Researcher: How does a small helical protein hold a surface where exposed hydrophobic side chains lie among acidic and polar groups? It has to cover the former without leaving the latter short of hydrogen bonds. The target is a PIN domain protein from the Terrabacteria group.

Target sequence: MFVLDASALLAFLQEEPGCQRVEQTLGQGVVSAANWSEVIQKLISRGADVSLATNLLFSYGLKVREVSESDAVAAAQMWQPGTSLSLGDRLCLALGKRLNATVLTADKAWGEGNGIEQIR

Starting minibinder, 68 residues: MTPLEREAESILRKLKKLVQAGKAQLDPVRNHLIVARRGHPKSPFLMRLADEVYEAWEAQKAAEEAAQ

A model of the two together, with the target as the first chain:
């Protein structure tokens, strides 16, 4: 099982570097509802065909997971003064911890290791 | 072709390939193909490509039903 953040899903949809790794994981992939909203917002802002893009992801087997109360608490506990990690970033990481899953990202600010894999 | 039309083509080609390989989650594919046809009415090429995905979906669904 893999948790994918918005950057990983967008890289797959846009055929950016790392998209093949994302493609390999989508059949066992989940995304937090918080990050799903970010994906949809980006697609809307570009004027993309949202239904077509989301249909592709669901056809691969991607599942959307709710934000639980425990995710909300875990995300708050990750916060530190000066962090570059948004609430959405921390909710993604919280979901990864709750599911004991590797988190895939294209965002270099997240680093690598400790359950985080860079797709490129 | 526009950058957005190229993106739609890429998505539809990936979807067709996934369906033809028997790896697609078929219920999401069916529900979204109708919307995809409506979204690109000005491109006969993209409309034809969406029809090809639907044809592949019908073949895959029939094959899965026959195997049950």
């Amino acid at each position: 099982m893999f948790v994918l953040d918005a950057s990983a899903l967008l890289a797959f949809l846009q055929e950016e570097p790392g998209c093949q790794r994302v493609e390999q994981t989508l059949g066992q992939g989940v995304v937090s509802a918080a990050n799903w909203s970010e994906v949809i917002q980006k697609l809307i802002s570009r004027g993309a065909d949202v239904s077509l893009a989301t249909n592709l992801l669901f056809s691969y087997g991607l599942k959307v997971r709710e934000v639980s109360e425990s995710d909300a608490v875990a995300a708050a506990q990750m916060w530190q003064p000066g962090t570059s990690l948004s609430l959405g970033d921390r909710l993604c990481l919280a979901l990864g911890k709750r599911l004991n899953a590797t988190v895939l990202t294209a965002d270099k600010a997240w680093g690598e290791g400790n359950g985080i894999e860079q797709i490129r | 072709m526009t950058p957005l039309e190229r993106e739609a083509e890429s998505i539809l080609r990936k979807l067709k390939k996934l369906v033809q390989a028997g790896k697609a989650q078929l219920d999401p594919v069916r529900n979204h193909l109708i919307v995809a046809r409506r979204g690109h009415p000005k491109s006969p090429f993209l409309m034809r490509l969406a029809d090809e995905v639907y044809e592949a979906w019908e073949a895959q669904k029939a094959a899965e039903e026959a195997a049950q």

Modeller: The binder's first two helices and the loop between them lie against a mostly helical patch of the target. Every structure and outcome here reflects a computational prediction of the interface, not a measurement.

Researcher: What does G39R do? This glycine in binder helix 2 only grazes target D49.

Modeller: It ranks far higher and becomes the working design. R39 forms a salt bridge with D49. Binder P28 and V29 gain contacts with target S59, while some others are lost. The charge pair may help, but so may simply replacing a flexible glycine in a helix.

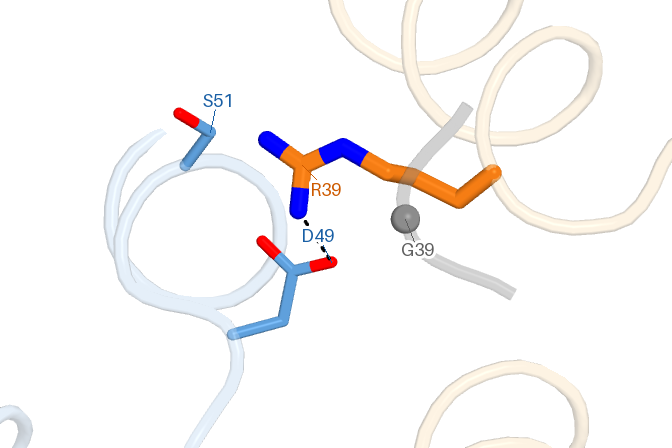
G39R near target D49 and S51, with the old residue gray, the new one orange and target residues blue. Throughout, dashed lines are the polar contacts of just the one model drawn; the text follows the consensus of the predictions, so the two can differ.

Researcher: And Y54Q, in binder helix 3, where the tyrosine has no lasting target contact?

Modeller: It is predicted to be neutral, so Y54 stays. Glutamine makes no steady contact either, which probably explains the indifference.

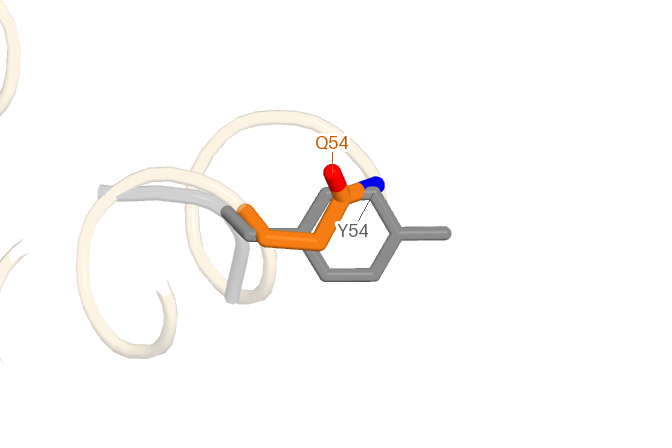
Y54Q, with no target residue close enough to draw.

Researcher: V19 in binder helix 1 also lacks a steady partner on the target. How does V19L fare?

Modeller: This variant ranks higher and is carried forward. L19 stays off the target too, so contacts don't explain the gain. Leucine's greater helix propensity might steady the binder.

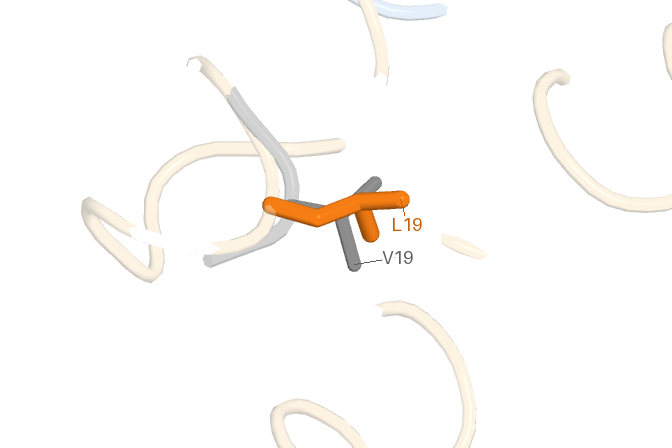
V19L, with no target residue in drawing range.

Researcher: Binder L15, in helix 1, rests against target L56. What about L15K?

Modeller: It is predicted to impair binding severely. Lysine still meets L56 and adds hydrogen bonds to target N55 and S59, but binder P28 loses its packing. Those bonds probably cannot repay the cost of partly burying a charge.

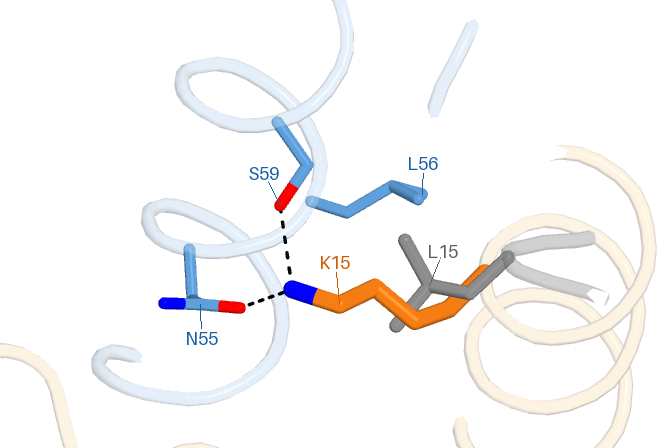
L15K beside target N55, L56 and S59.

Researcher: P28I changes a helix 2 proline that sits against target F58 and S59. What follows?

Modeller: The variant ranks far below the working design. Its pose is too uncertain for contacts to be read. Proline's constrained backbone may help shape this part of the binder.

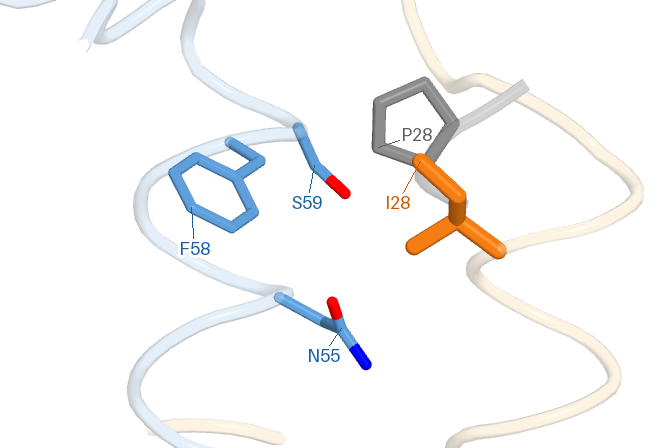
P28I with target N55, F58 and S59.

Researcher: What of A24S, in the binder loop, where alanine brushes target S59?

Modeller: It is predicted to be strongly deleterious. Serine touches S59 just as lightly, but binder V29 loses its backbone hydrogen bond to S59, and binder V35 leaves target L52. The added hydroxyl may disturb the loop's geometry.

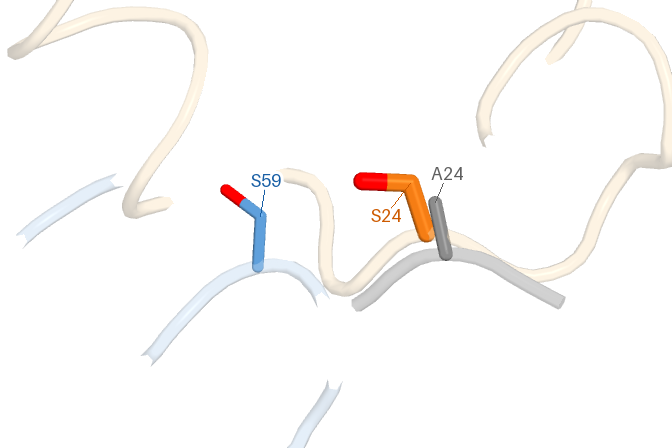
A24S next to target S59.

Researcher: Binder N31, in helix 2, has only glancing contact with target N55. How does N31I compare?

Modeller: It ranks much lower. The contact remains marginal, so the interface offers no clear explanation. A beta-branched, hydrophobic side chain may suit this helical position poorly.

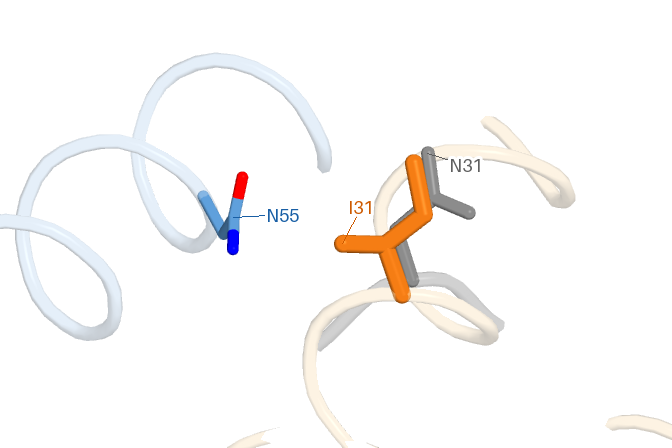
N31I next to target N55.

Researcher: And L4V? This helix 1 leucine skims the target loop at G47, A48 and D49.

Modeller: The mutation is predicted to be deleterious. Valine has no steady target contact, and binder E7 loses its hydrogen bond to the D49 backbone. The shorter side chain probably cannot reach the loop.

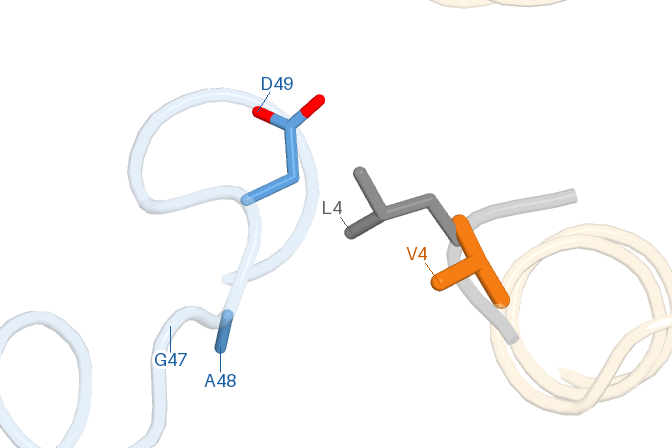
L4V by target G47, A48 and D49.

Researcher: Binder A36, in helix 2, just reaches target L52. What happens with A36Y?

Modeller: Binding is predicted to be greatly impaired. Tyrosine does settle against L52, but binder V35 loses that contact and binder E7 loses its bond to target D49. The ring may crowd a closely fitted region.

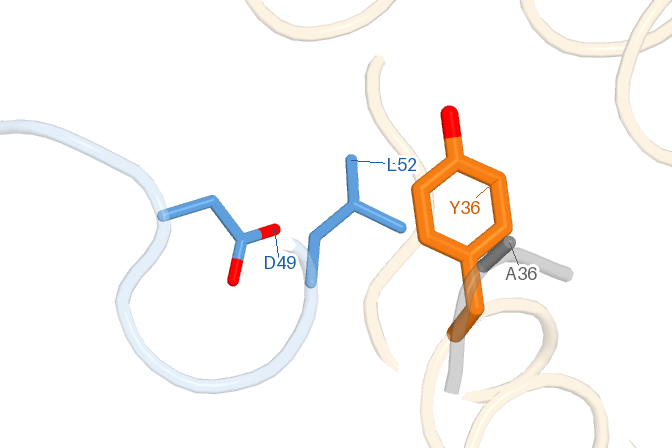
A36Y with target D49 and L52.

Researcher: In helix 2, the backbone of binder V29 hydrogen-bonds to target S59. What does V29H do?

Modeller: It ranks far lower. The pose shifts, histidine has no stable target contact, and binder Q25 also loses its backbone bond to S59. Valine may help position the backbone for both bonds.

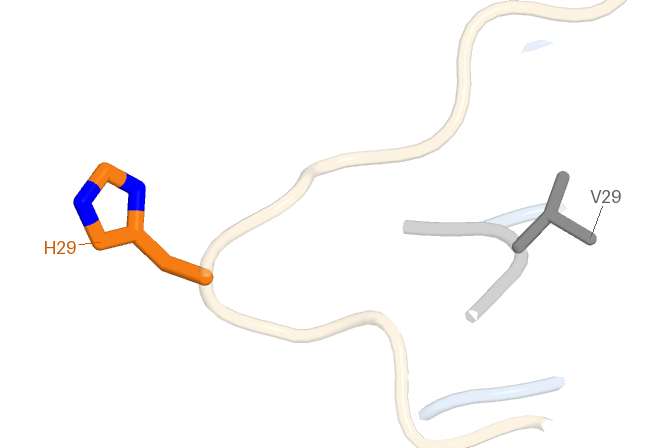
V29H, with the old binder laid onto the new pose and no target residue close enough to draw.

Researcher: Binder I11, in helix 1, lies against target L52 and L56. What about I11F?

Modeller: It is predicted to improve binding, and joins G39R and V19L in the working design. Phenylalanine keeps both contacts and adds target L13 and A53, while binder K14 gains target F12. The larger ring seems to fill this hydrophobic patch more completely.

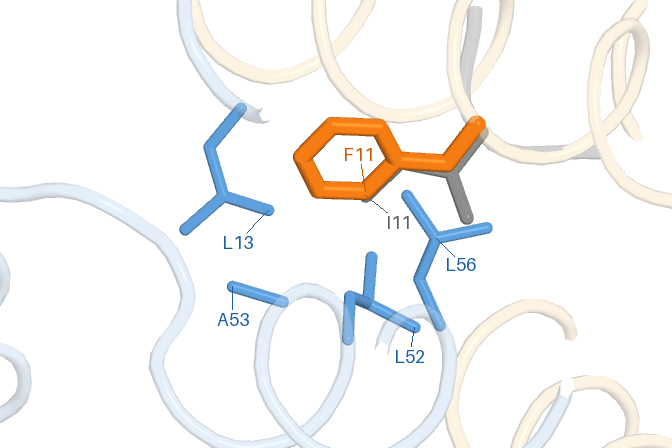
I11F among target L13, L52, A53 and L56.

Researcher: How does P28S do, at the proline touching target F58 and S59?

Modeller: It ranks far below the new working design. Serine keeps F58 but loses S59, and presumably lacks the ring's rigidity and fit.

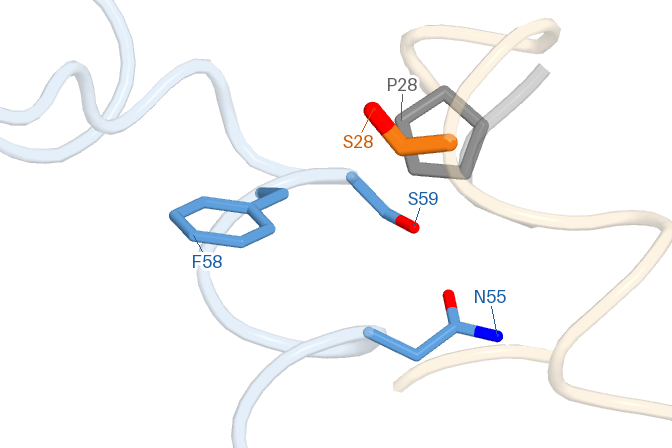
P28S with target N55, F58 and S59.

Researcher: F11V replaces the ring that contacts target L13, L52, A53 and L56. What is the result?

Modeller: A strongly deleterious effect is predicted. Valine reaches only L56, and binder K14 loses target F12. The order of valine, isoleucine and phenylalanine suggests that hydrophobic coverage matters here.

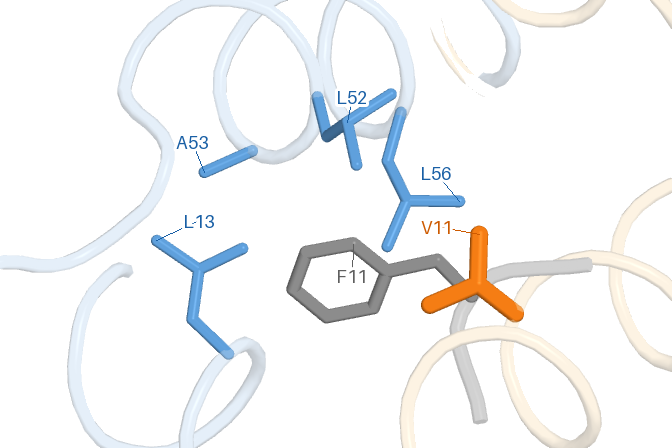
F11V among target L13, L52, A53 and L56.

Researcher: And P28W, putting tryptophan where proline meets target F58 and S59?

Modeller: That variant ranks much lower. Tryptophan retains only F58, and several helix 1 contacts disappear, despite new hydrogen bonds from helix 2. With small, branched and aromatic replacements all disfavored, proline's particular geometry looks important.

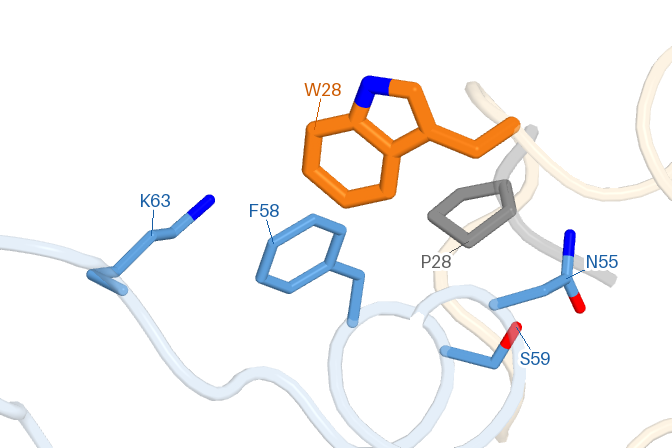
P28W with target N55, F58, S59 and K63.

Researcher: What about V29S, at the valine whose backbone bonds to target S59?

Modeller: It is predicted to impair binding sharply. That bond is lost, and binder P28 leaves target F58. Serine and histidine offer the same backbone groups as valine, so its nonpolar side chain probably holds them in place.

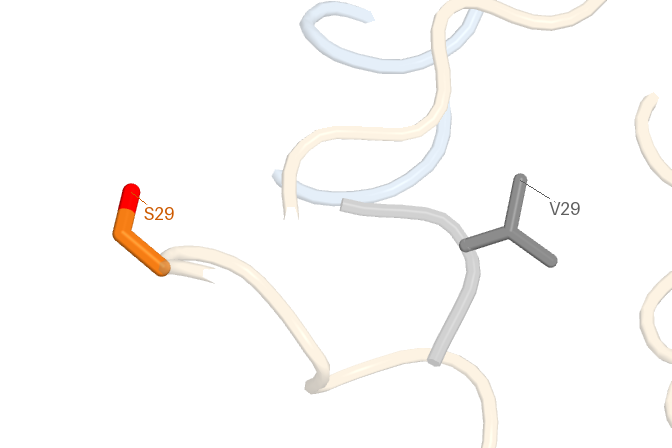
V29S, with the old binder overlaid on the new pose and no target residue in drawing range.

Researcher: Binder L4 now rests on target A48. How does L4M rank?

Modeller: About level, so leucine stays. Methionine lies against target D49 instead. Unlike valine, it is apparently long enough to stay in touch with the loop.

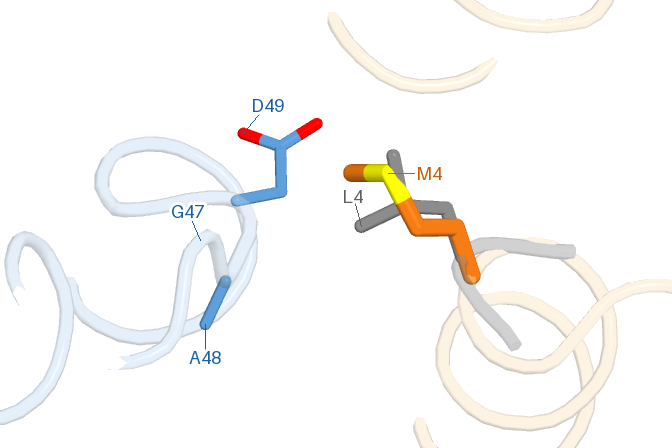
L4M by target G47, A48 and D49.

Researcher: Binder R39 touches target D49 and forms a salt bridge with it. What does R39Q do?

Modeller: It is predicted to be neutral, and arginine is kept. Glutamine hardly reaches D49, and binder E7 loses its bond there. The salt bridge thus looks dispensable, and the gain from G39R may owe more to replacing glycine with a helix-friendly residue.

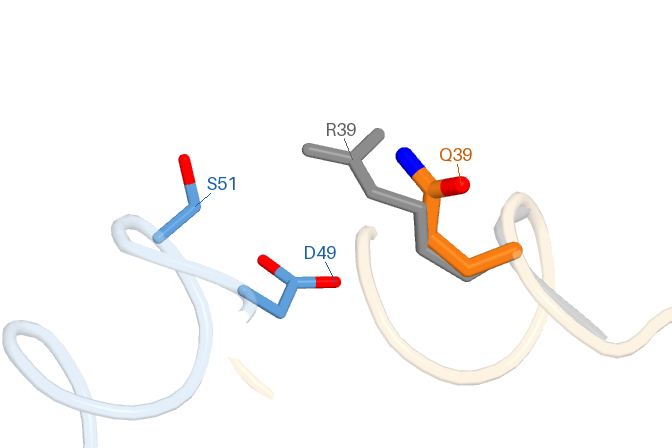
R39Q near target D49 and S51.

Researcher: And N31Q, where the binder's asparagine grazes target N55?

Modeller: The ranking is essentially unchanged, so N31 remains. Glutamine makes the same faint contact. Set beside isoleucine, it suggests a preference for polarity or against beta branching.

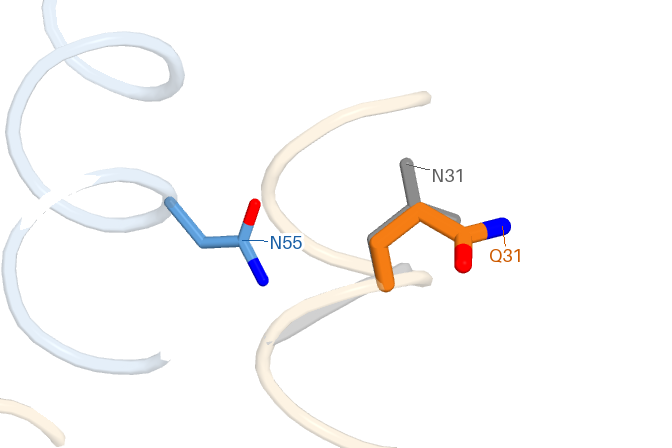
N31Q next to target N55.

Researcher: Which design comes out best overall?

Modeller: G39R+V19L+I11F, which ranks far higher than the start and has a confidently predicted interface.

Its sequence: MTPLEREAESFLRKLKKLLQAGKAQLDPVRNHLIVARRRHPKSPFLMRLADEVYEAWEAQKAAEEAAQ

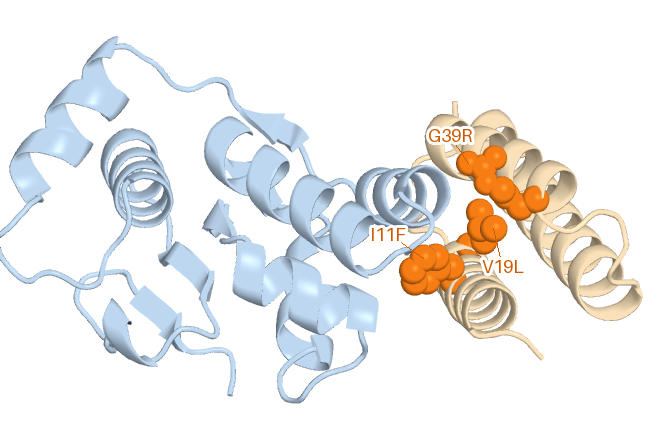
The final complex, with the target pale blue, the binder pale orange and the side chains from G39R+V19L+I11F as orange spheres.

Researcher: What does this target want from a binder?

Modeller: The predictions favor a hydrophobic center, with a large ring at binder position 11 covering target L13, L52, A53 and L56, and leucine at binder position 15 against L56. Beside it, binder S10 and K14 supply polar partners for target E15, while binder H32 and V35 cover target L52.

They also favor a precise backbone around target S59, which takes hydrogen bonds from binder Q25 and V29. That means keeping the binder's small A24, rigid P28 and nonpolar V29. Elsewhere on the binder, they prefer leucine or methionine at 4, leucine at 19, asparagine or glutamine at 31, and arginine or glutamine at 39.

The choices predicted to cost binding are a charge at 15, a short side chain at 4 or 11, isoleucine at 31, a bulky ring at 36, glycine at 39, and mutations that disturb the binder's fit around target S59.